Tuning a nanobody against a bacterial nucleotidyltransferase domain protein

The target was a bacterial polymerase beta nucleotidyltransferase domain-containing protein: MTTEQQIVATFLPFAPEKIILFGSQAHGGNDEFSDIDLIIVYKTEKRFMDRLRDLYMAWNFSKAVDILAYTPDEFNMMIRENPFIQDAVANGKTLYARPH

The starting nanobody, numbered sequentially along its chain, was: QVQLVESGGGLVQAGDSLRLSCAASGRTDDISRMGWFRQAPGKERERVASIILIIDYPDYADSVKGRFTISRDNAKRTLYLQMNTLKPEDTAVYYCAARDYRRLTYWGQGTQVTVSS

Folding the sequences together gives this model.
Amino acid sequence: MTTEQQIVATFLPFAPEKIILFGSQAHGGNDEFSDIDLIIVYKTEKRFMDRLRDLYMAWNFSKAVDILAYTPDEFNMMIRENPFIQDAVANGKTLYARPH
Amino acid sequence: QVQLVESGGGLVQAGDSLRLSCAASGRTDDISRMGWFRQAPGKERERVASIILIIDYPDYADSVKGRFTISRDNAKRTLYLQMNTLKPEDTAVYYCAARDYRRLTYWGQGTQVTVSS
């Protein structure tokens, strides 16, 4: 099972709209803290930090991960307005997108 | 804004222990991760240990597993690194770092650790 398959399987129970991978596994990527950088988009009423708690508690791999957790509305705003998120999406890999 | 101040570095002999402290101040409520990094002369900075604050989950570089322990005191907003069984190859400037939820990274000034054989 590949790392990407493990990521999708780990977070699918949260019913995500989208999971995007960015950064590099060969080196700490473009981030000092993590080997794996993820954007996870899912519907939730929780505050940002409470989302992070839930998602990090589900993660049990040995690799360091950094997670950005947005609702669909927040993600749509970030794509329009945040240069870091724009770059991450443009250069990242969509691992999962919810079918309709 | 977050400020980080390291302390506890020094000169020790191989086999000794040393405890580093990192005091965090400013707007610390949004910090999601903290960690210790080190840089030896002529080498790239490397992650030594980090901790995901909200779940208190530590991660260690292979070179320090079993010898170093990261911990924190929420009330004092202080991060610690307990370094046991120190080796000459642990000689470096050690930096405290913090990451907020917007992916901004804050660095301390560093503290020198020198381990003589």
């Amino acid at each position: 099972m590949t790392t990407e398959q493990q990521i999708v399987a780990t977070f699918l129970p949260f019913a995500p709209e989208k999971i995007i991978l960015f950064g590099s596994q060969a080196h700490g990527g473009n981030d000092e803290f993590s080997d794996i950088d993820l954007i996870i988009v899912y519907k939730t009423e929780k505050r940002f930090m409470d989302r992070l708690r839930d998602l990090y508690m589900a993660w049990n791999f040995s690799k360091a991960v950094d997670i950005l957790a947005y609702t669909p509305d927040e993600f749509n705003m970030m794509i329009r307005e945040n240069p870091f998120i724009q770059d991450a999406v443009a250069n990242g890999k969509t691992l999962y997108a919810r079918p309709h | 804004q977050v400020q980080l101040v390291e302390s506890g570095g020094g000169l020790v002999q191989a086999g000794d222990s040393l405890r580093l402290s990192c005091a965090a101040s400013g707007r610390t409520d949004d910090i999601s991760r903290m960690g210790w990094f080190r840089q030896a002369p002529g080498k790239e900075r490397e992650r030594v240990a980090s901790i995901i604050l909200i779940i208190d989950y530590p991660d260690y570089a292979d070179s320090v597993k079993g010898r170093f322990t990261i911990s924190r005191d929420n009330a004092k907003r202080t991060l610690y690194l307990q370094m046991n069984t120190l080796k000459p190859e642990d000689t470096a400037v050690y930096y405290c770092a913090a990451r907020d939820y917007r992916r901004l990274t804050y660095w301390g000034q560093g503290t020198q650790v020198t381990v003589s054989s």

All structures and binding effects here were computed, not measured, and may be mistaken.

The first trial made the nanobody substitutions I31→T, I54→Y and D59→E, and predicted affinity was lower. I54 in CDR2 had rested against target M49 and R53, while D59 only grazed the target and I31 had no stable contact. The variant could not be placed reliably, so the cause was unclear. The starting design remained the baseline.

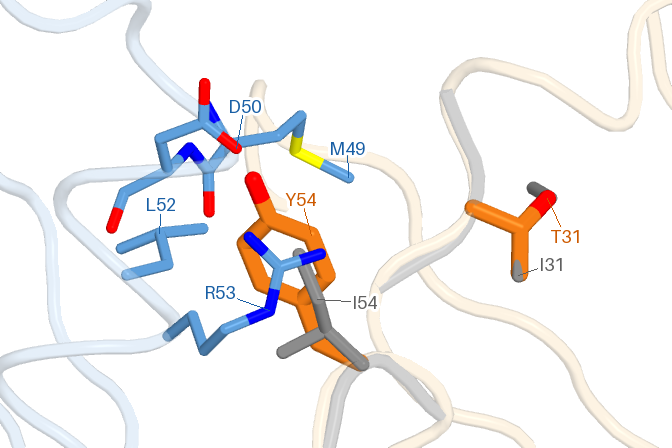
I54→Y and I31→T are overlaid on the earlier pose near target M49, L52 and R53, with old side chains gray, new ones orange and target residues blue. Here and below, any dashes link polar atoms that lie close in one sampled model; the text follows the consensus of the predictions, so the two can differ.

The second trial, I31→L, R103→Y and T105→S, was favored by the calculation. In CDR3, R103 had formed salt bridges with target D31, D37 and D66. Tyrosine instead lay against target F22, H27 and L68 and hydrogen-bonded to D37, suggesting that a ring suited this partly hydrophobic patch. L31 brushed target M49, and S105 gave up threonine's contact with target F33. All three substitutions entered the baseline, their separate contributions unknown.

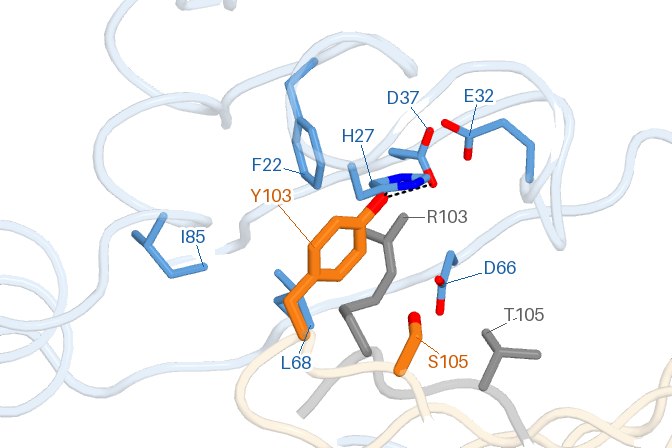
R103→Y and T105→S are shown with target F22, H27, D37 and L68.

With I54→T and R102→H, predicted affinity was lower, and neither was kept. I54 had reached target M49, L52 and R53, whereas the smaller, polar threonine held only M49. Histidine retained just a trace of arginine's contacts with target M78 and N82. Either loss could have mattered.

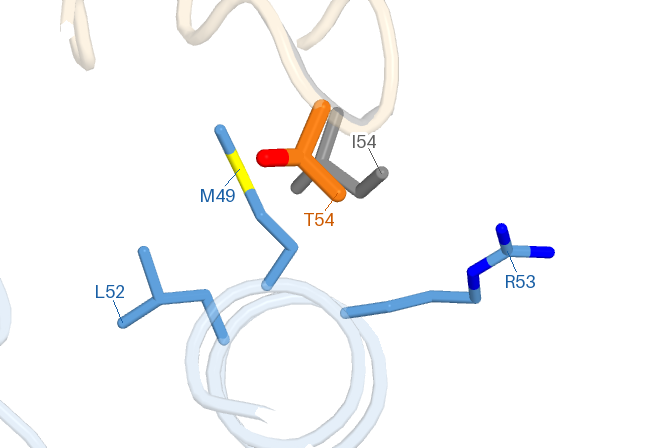
I54→T is shown with target M49, L52 and R53.

The calculation strongly disfavored the next trial, A97→H and L104→G in CDR3. A97 had touched target F33, and L104 target F84. No dependable pose emerged, but histidine may have crowded F33, while glycine removed a hydrophobic side chain.

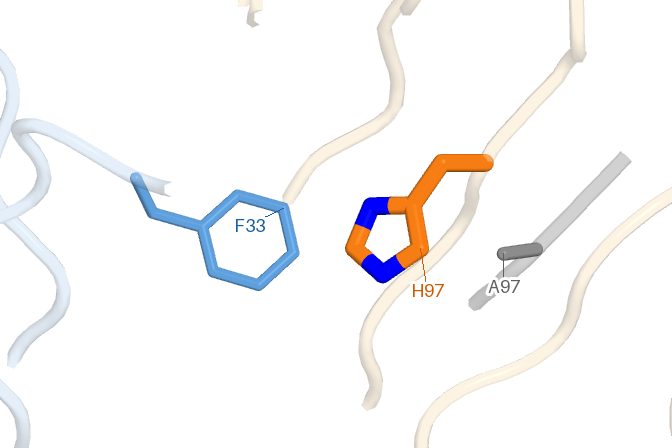
A97→H is shown beside target F33.

R33→I and I55→D gave lower predicted affinity. In CDR1, R33 had leaned on target F33, hydrogen-bonded to the V65 backbone and paired with D66. Isoleucine, lacking a polar group, kept only the F33 contact. D55 lost isoleucine's hold on target R53, Y56 and M57, and gains elsewhere apparently did not compensate.

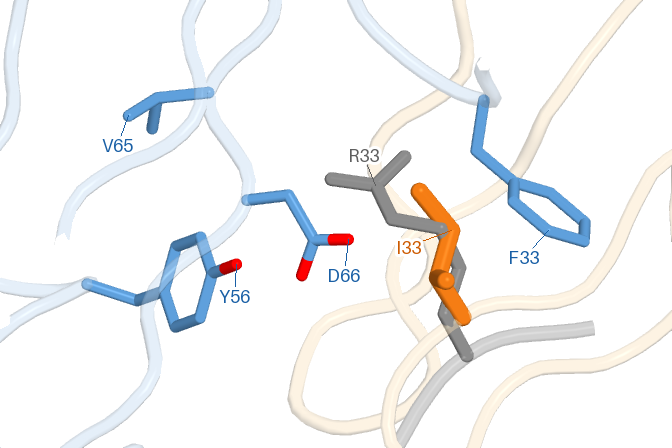
R33→I is shown with target F33, V65 and D66.

Predicted affinity was far lower for I52→S, I54→E and R99→L, and the binding mode became uncertain. I52 had contacted target Y56, I54 the patch around M49, and R99 target H27, F33 and D66. Putting polar groups at hydrophobic contacts and removing a salt bridge were both plausible costs.

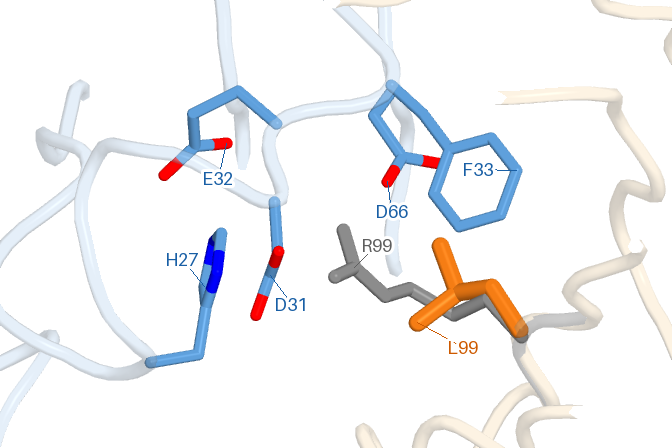
R99→L is overlaid on the earlier pose near target H27, F33 and D66.

The pair R33→M and R102→V was strongly disfavored by the calculation, which found no trustworthy pose. Methionine is long and flexible like arginine, but cannot supply its bonds to target V65 and D66. The replacement of R102, previously against target M78, may also have contributed.

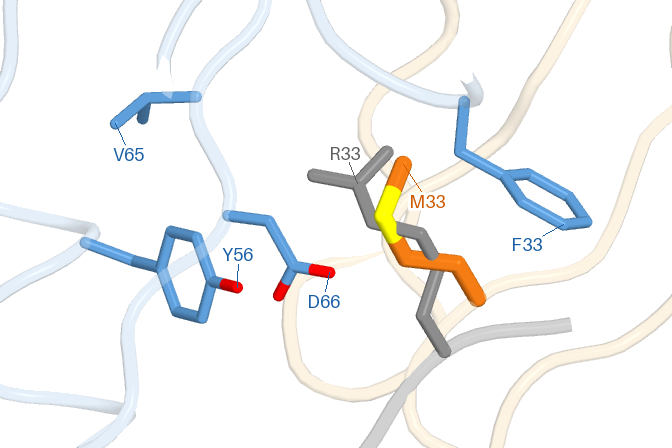
R33→M is shown with target F33, V65 and D66.

D29→L with Y103→G gave much lower predicted affinity and no reliable placement. D29 had only skimmed target F48 and M49. The likelier cause was glycine, which left no side chain to meet target F22, H27, L68 or D37.

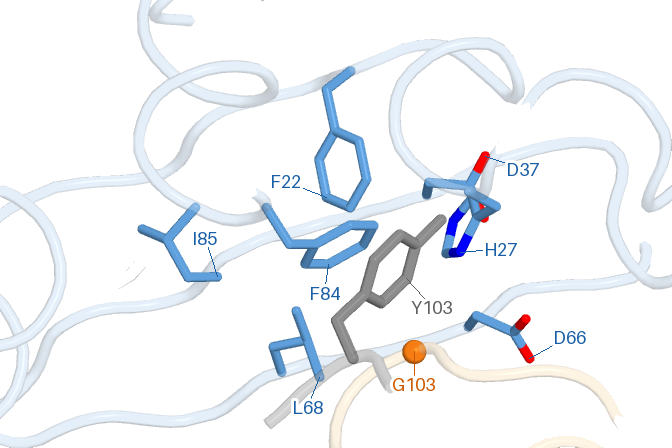
Y103→G is shown with target F22, H27, D37 and L68.

For D30→S and I54→L, predicted affinity was higher, and both joined the baseline. Serine dropped a faint contact with target F48. Leucine stayed against target L52 and R53 but released M49, which nanobody Y101 picked up, and nanobody R99 gained a salt bridge to target D37. Other contacts were lost, so the improvement may have reflected a broader resettling of the interface.

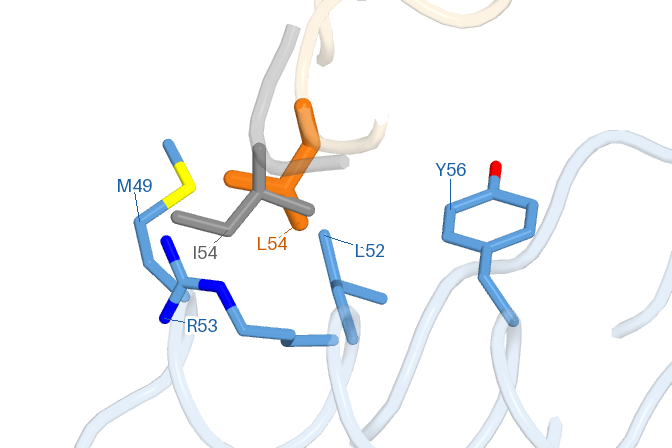
I54→L is shown with target M49, L52 and R53.

R33→K and A97→I were heavily disfavored by the calculation, and the pose was unresolved. Both original residues had touched target F33. Lysine preserved the charge but not arginine's flat, hydrogen-bonding tip, and isoleucine, like histidine earlier, may have been too large for position 97.

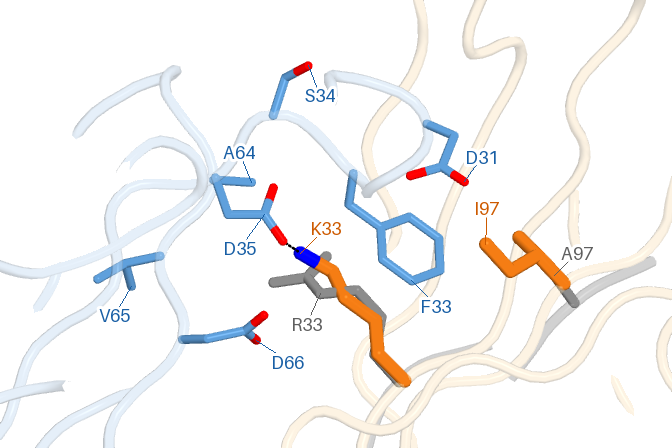
R33→K and A97→I are shown with target F33, V65 and D66.

Combining D59→Y, R99→P and Y103→R made predicted affinity far lower, without a credible pose. D59 had touched target A64, and R99 had bridged to target D31, D37 and D66. Proline removed that charge and could have distorted CDR3, while restoring arginine at 103 sacrificed the ring against target F22 and L68.

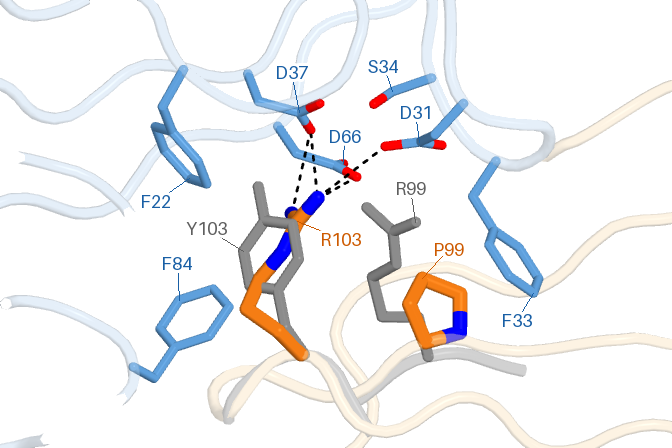
Y103→R and R99→P are shown with target F22, D31, D37 and D66.

After I55→T, Y57→W and Y103→L, predicted affinity was essentially unchanged, and the baseline stayed. Threonine preserved contact with target Y56 and M57. Where Y57 had grazed target F61, tryptophan met N60 and hydrogen-bonded to the F61 backbone. L103 lost the hydrogen bond to target D37 but lay against H27, D66 and L68. Either leucine sufficed there or the changes offset one another.

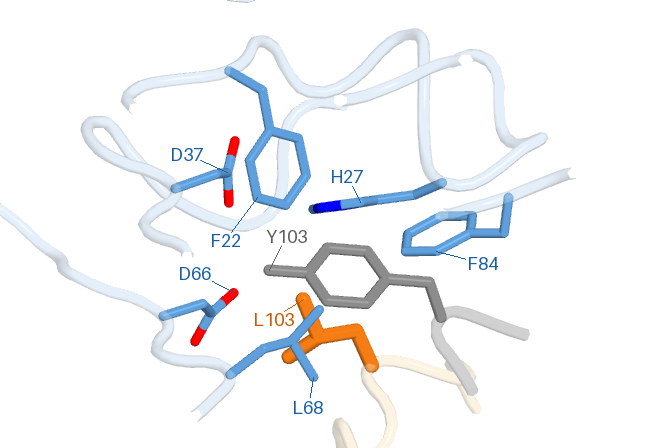
Y103→L is shown with target F22, H27, D37 and L68.

The calculation disfavored L54→R with Y101→D. Arginine exchanged target L52 and R53 for M49, and aspartate lost tyrosine's contacts with target F48, M49 and L52. Charges probably suited this largely hydrophobic helical surface poorly. Nanobody R99 and Y103 also lost their bonds to target D37.

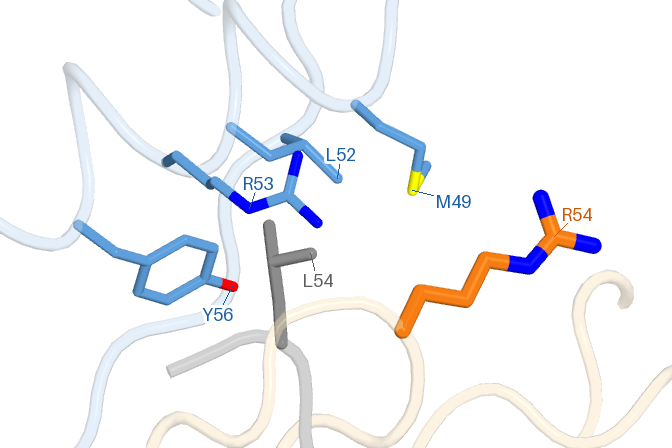
L54→R is shown with target M49, L52 and R53.

Y101→L and S105→F yielded much lower predicted affinity. Although hydrophobic, leucine made no lasting contact in place of tyrosine's with target F48, M49 and L52, so the ring's reach may have mattered. F105 touched target F33, as serine had in the current baseline, while nanobody L54 slipped off target L52 and R53.

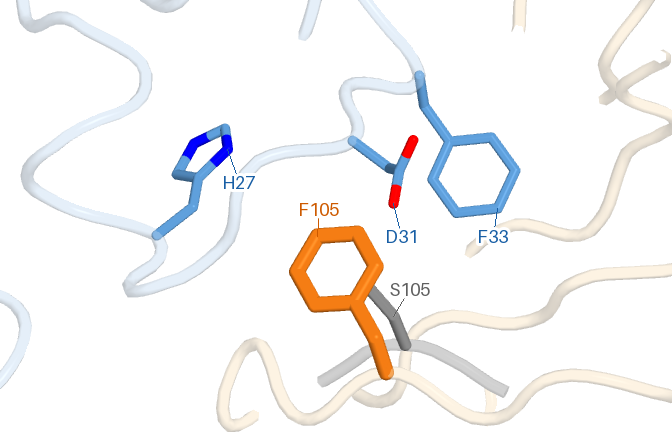
S105→F is shown with target H27, D31 and F33.

D56→S and R102→N were strongly favored by the calculation and were carried into the baseline. Neither old residue had a persistent contact by then. S56 made none either, and N102 only brushed target F84, so direct contacts did not explain the gain. The effect may have been indirect, since nanobody R47, I52 and L54 gained contacts with target S34, F61 and M49, respectively.

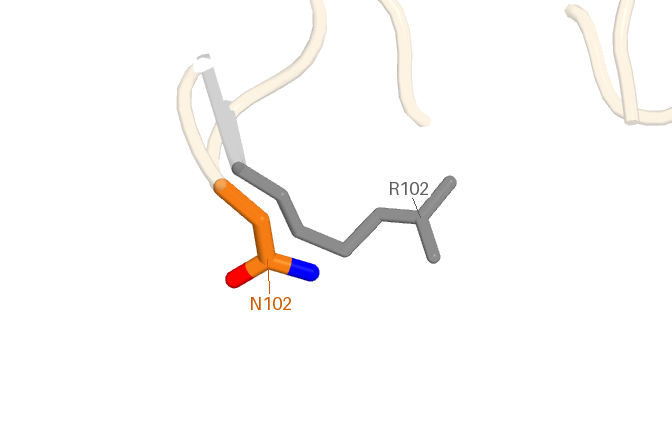
R102→N is shown with no target residue close enough to draw.

Predicted affinity was far lower with R33→D, Y57→D and S105→N. D33 still touched target F33 but set a negative charge near D66, probably turning attraction into repulsion. D57 lost tyrosine's contact with target F61, as did nanobody I52 and I55, and N105 only skimmed target D31 and F33.

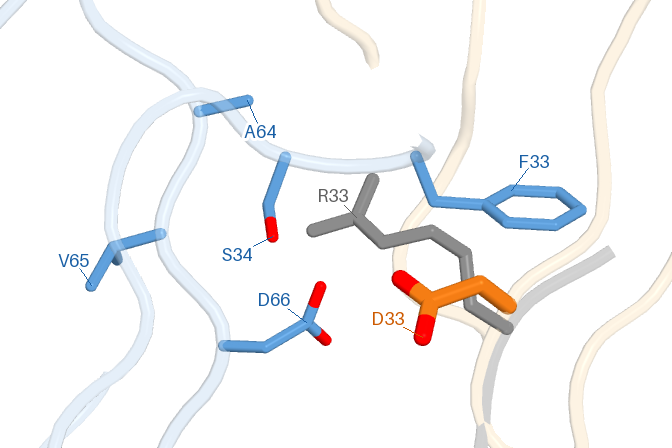
R33→D is shown with target F33, V65 and D66.

N102→S with Y103→F was disfavored by the calculation. Phenylalanine kept the ring contacts with target F22, L68 and F84 but lacked the hydroxyl that had bonded to D37. Serine lost asparagine's light touch on target F84. The hydroxyl may have helped, though the earlier leucine variant had held level without it.

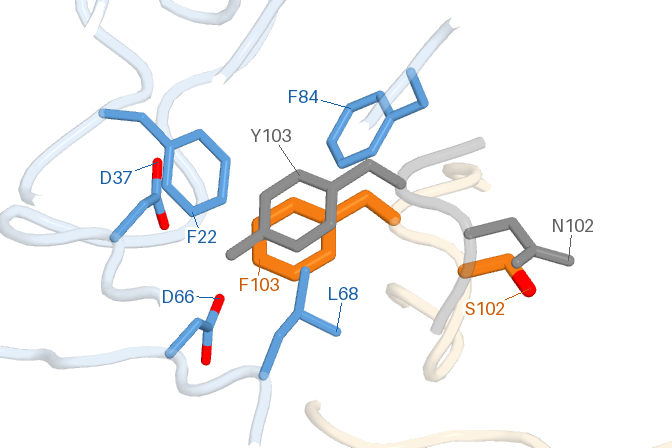
Y103→F and N102→S are shown with target F22, D37, L68 and F84.

The best design carried D30→S, I31→L, I54→L, D56→S, R102→N, R103→Y and T105→S. It had a confidently modelled interface and far higher predicted affinity than the start: QVQLVESGGGLVQAGDSLRLSCAASGRTDSLSRMGWFRQAPGKERERVASIILLISYPDYADSVKGRFTISRDNAKRTLYLQMNTLKPEDTAVYYCAARDYNYLSYWGQGTQVTVSS

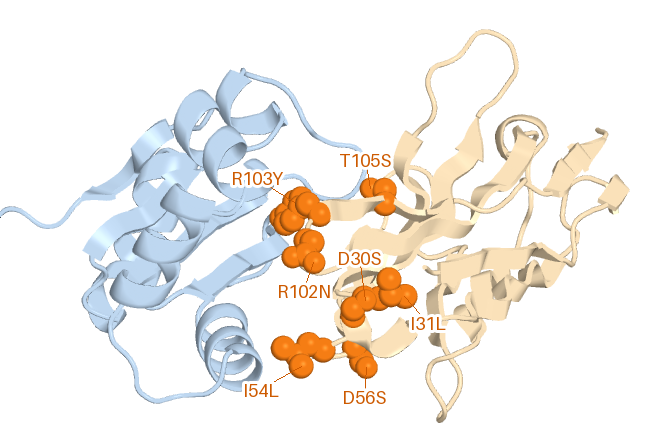
The final complex is shown with the target pale blue, the nanobody pale orange and the substituted side chains as orange spheres.

Because substitutions came in groups, the lessons for individual positions remained inferences. The predictions favored surrounding target F33 with nanobody R33, F37, R47, A97, R99, S105 and W107, keeping positions 97 and 105 small. They favored arginine at 33 and 99, facing the acidic target residues D66 and D37, while R47, never varied, paired with target D35.

On the more hydrophobic surfaces, the predictions favored leucine at 54 and tyrosine at 101 against the target's F48–R53 stretch, and I52, I55 and Y57 around target Y56 and F61. Position 103 did best with tyrosine, which covered target F22, L68 and F84 while hydrogen-bonding to D37. Neutral polar residues were favored as a pair at the peripheral positions 56 and 102. The changes to avoid were replacing R33 or R99, enlarging A97, removing the bulk at 103, and putting charges at 54, 55, 57 or 101.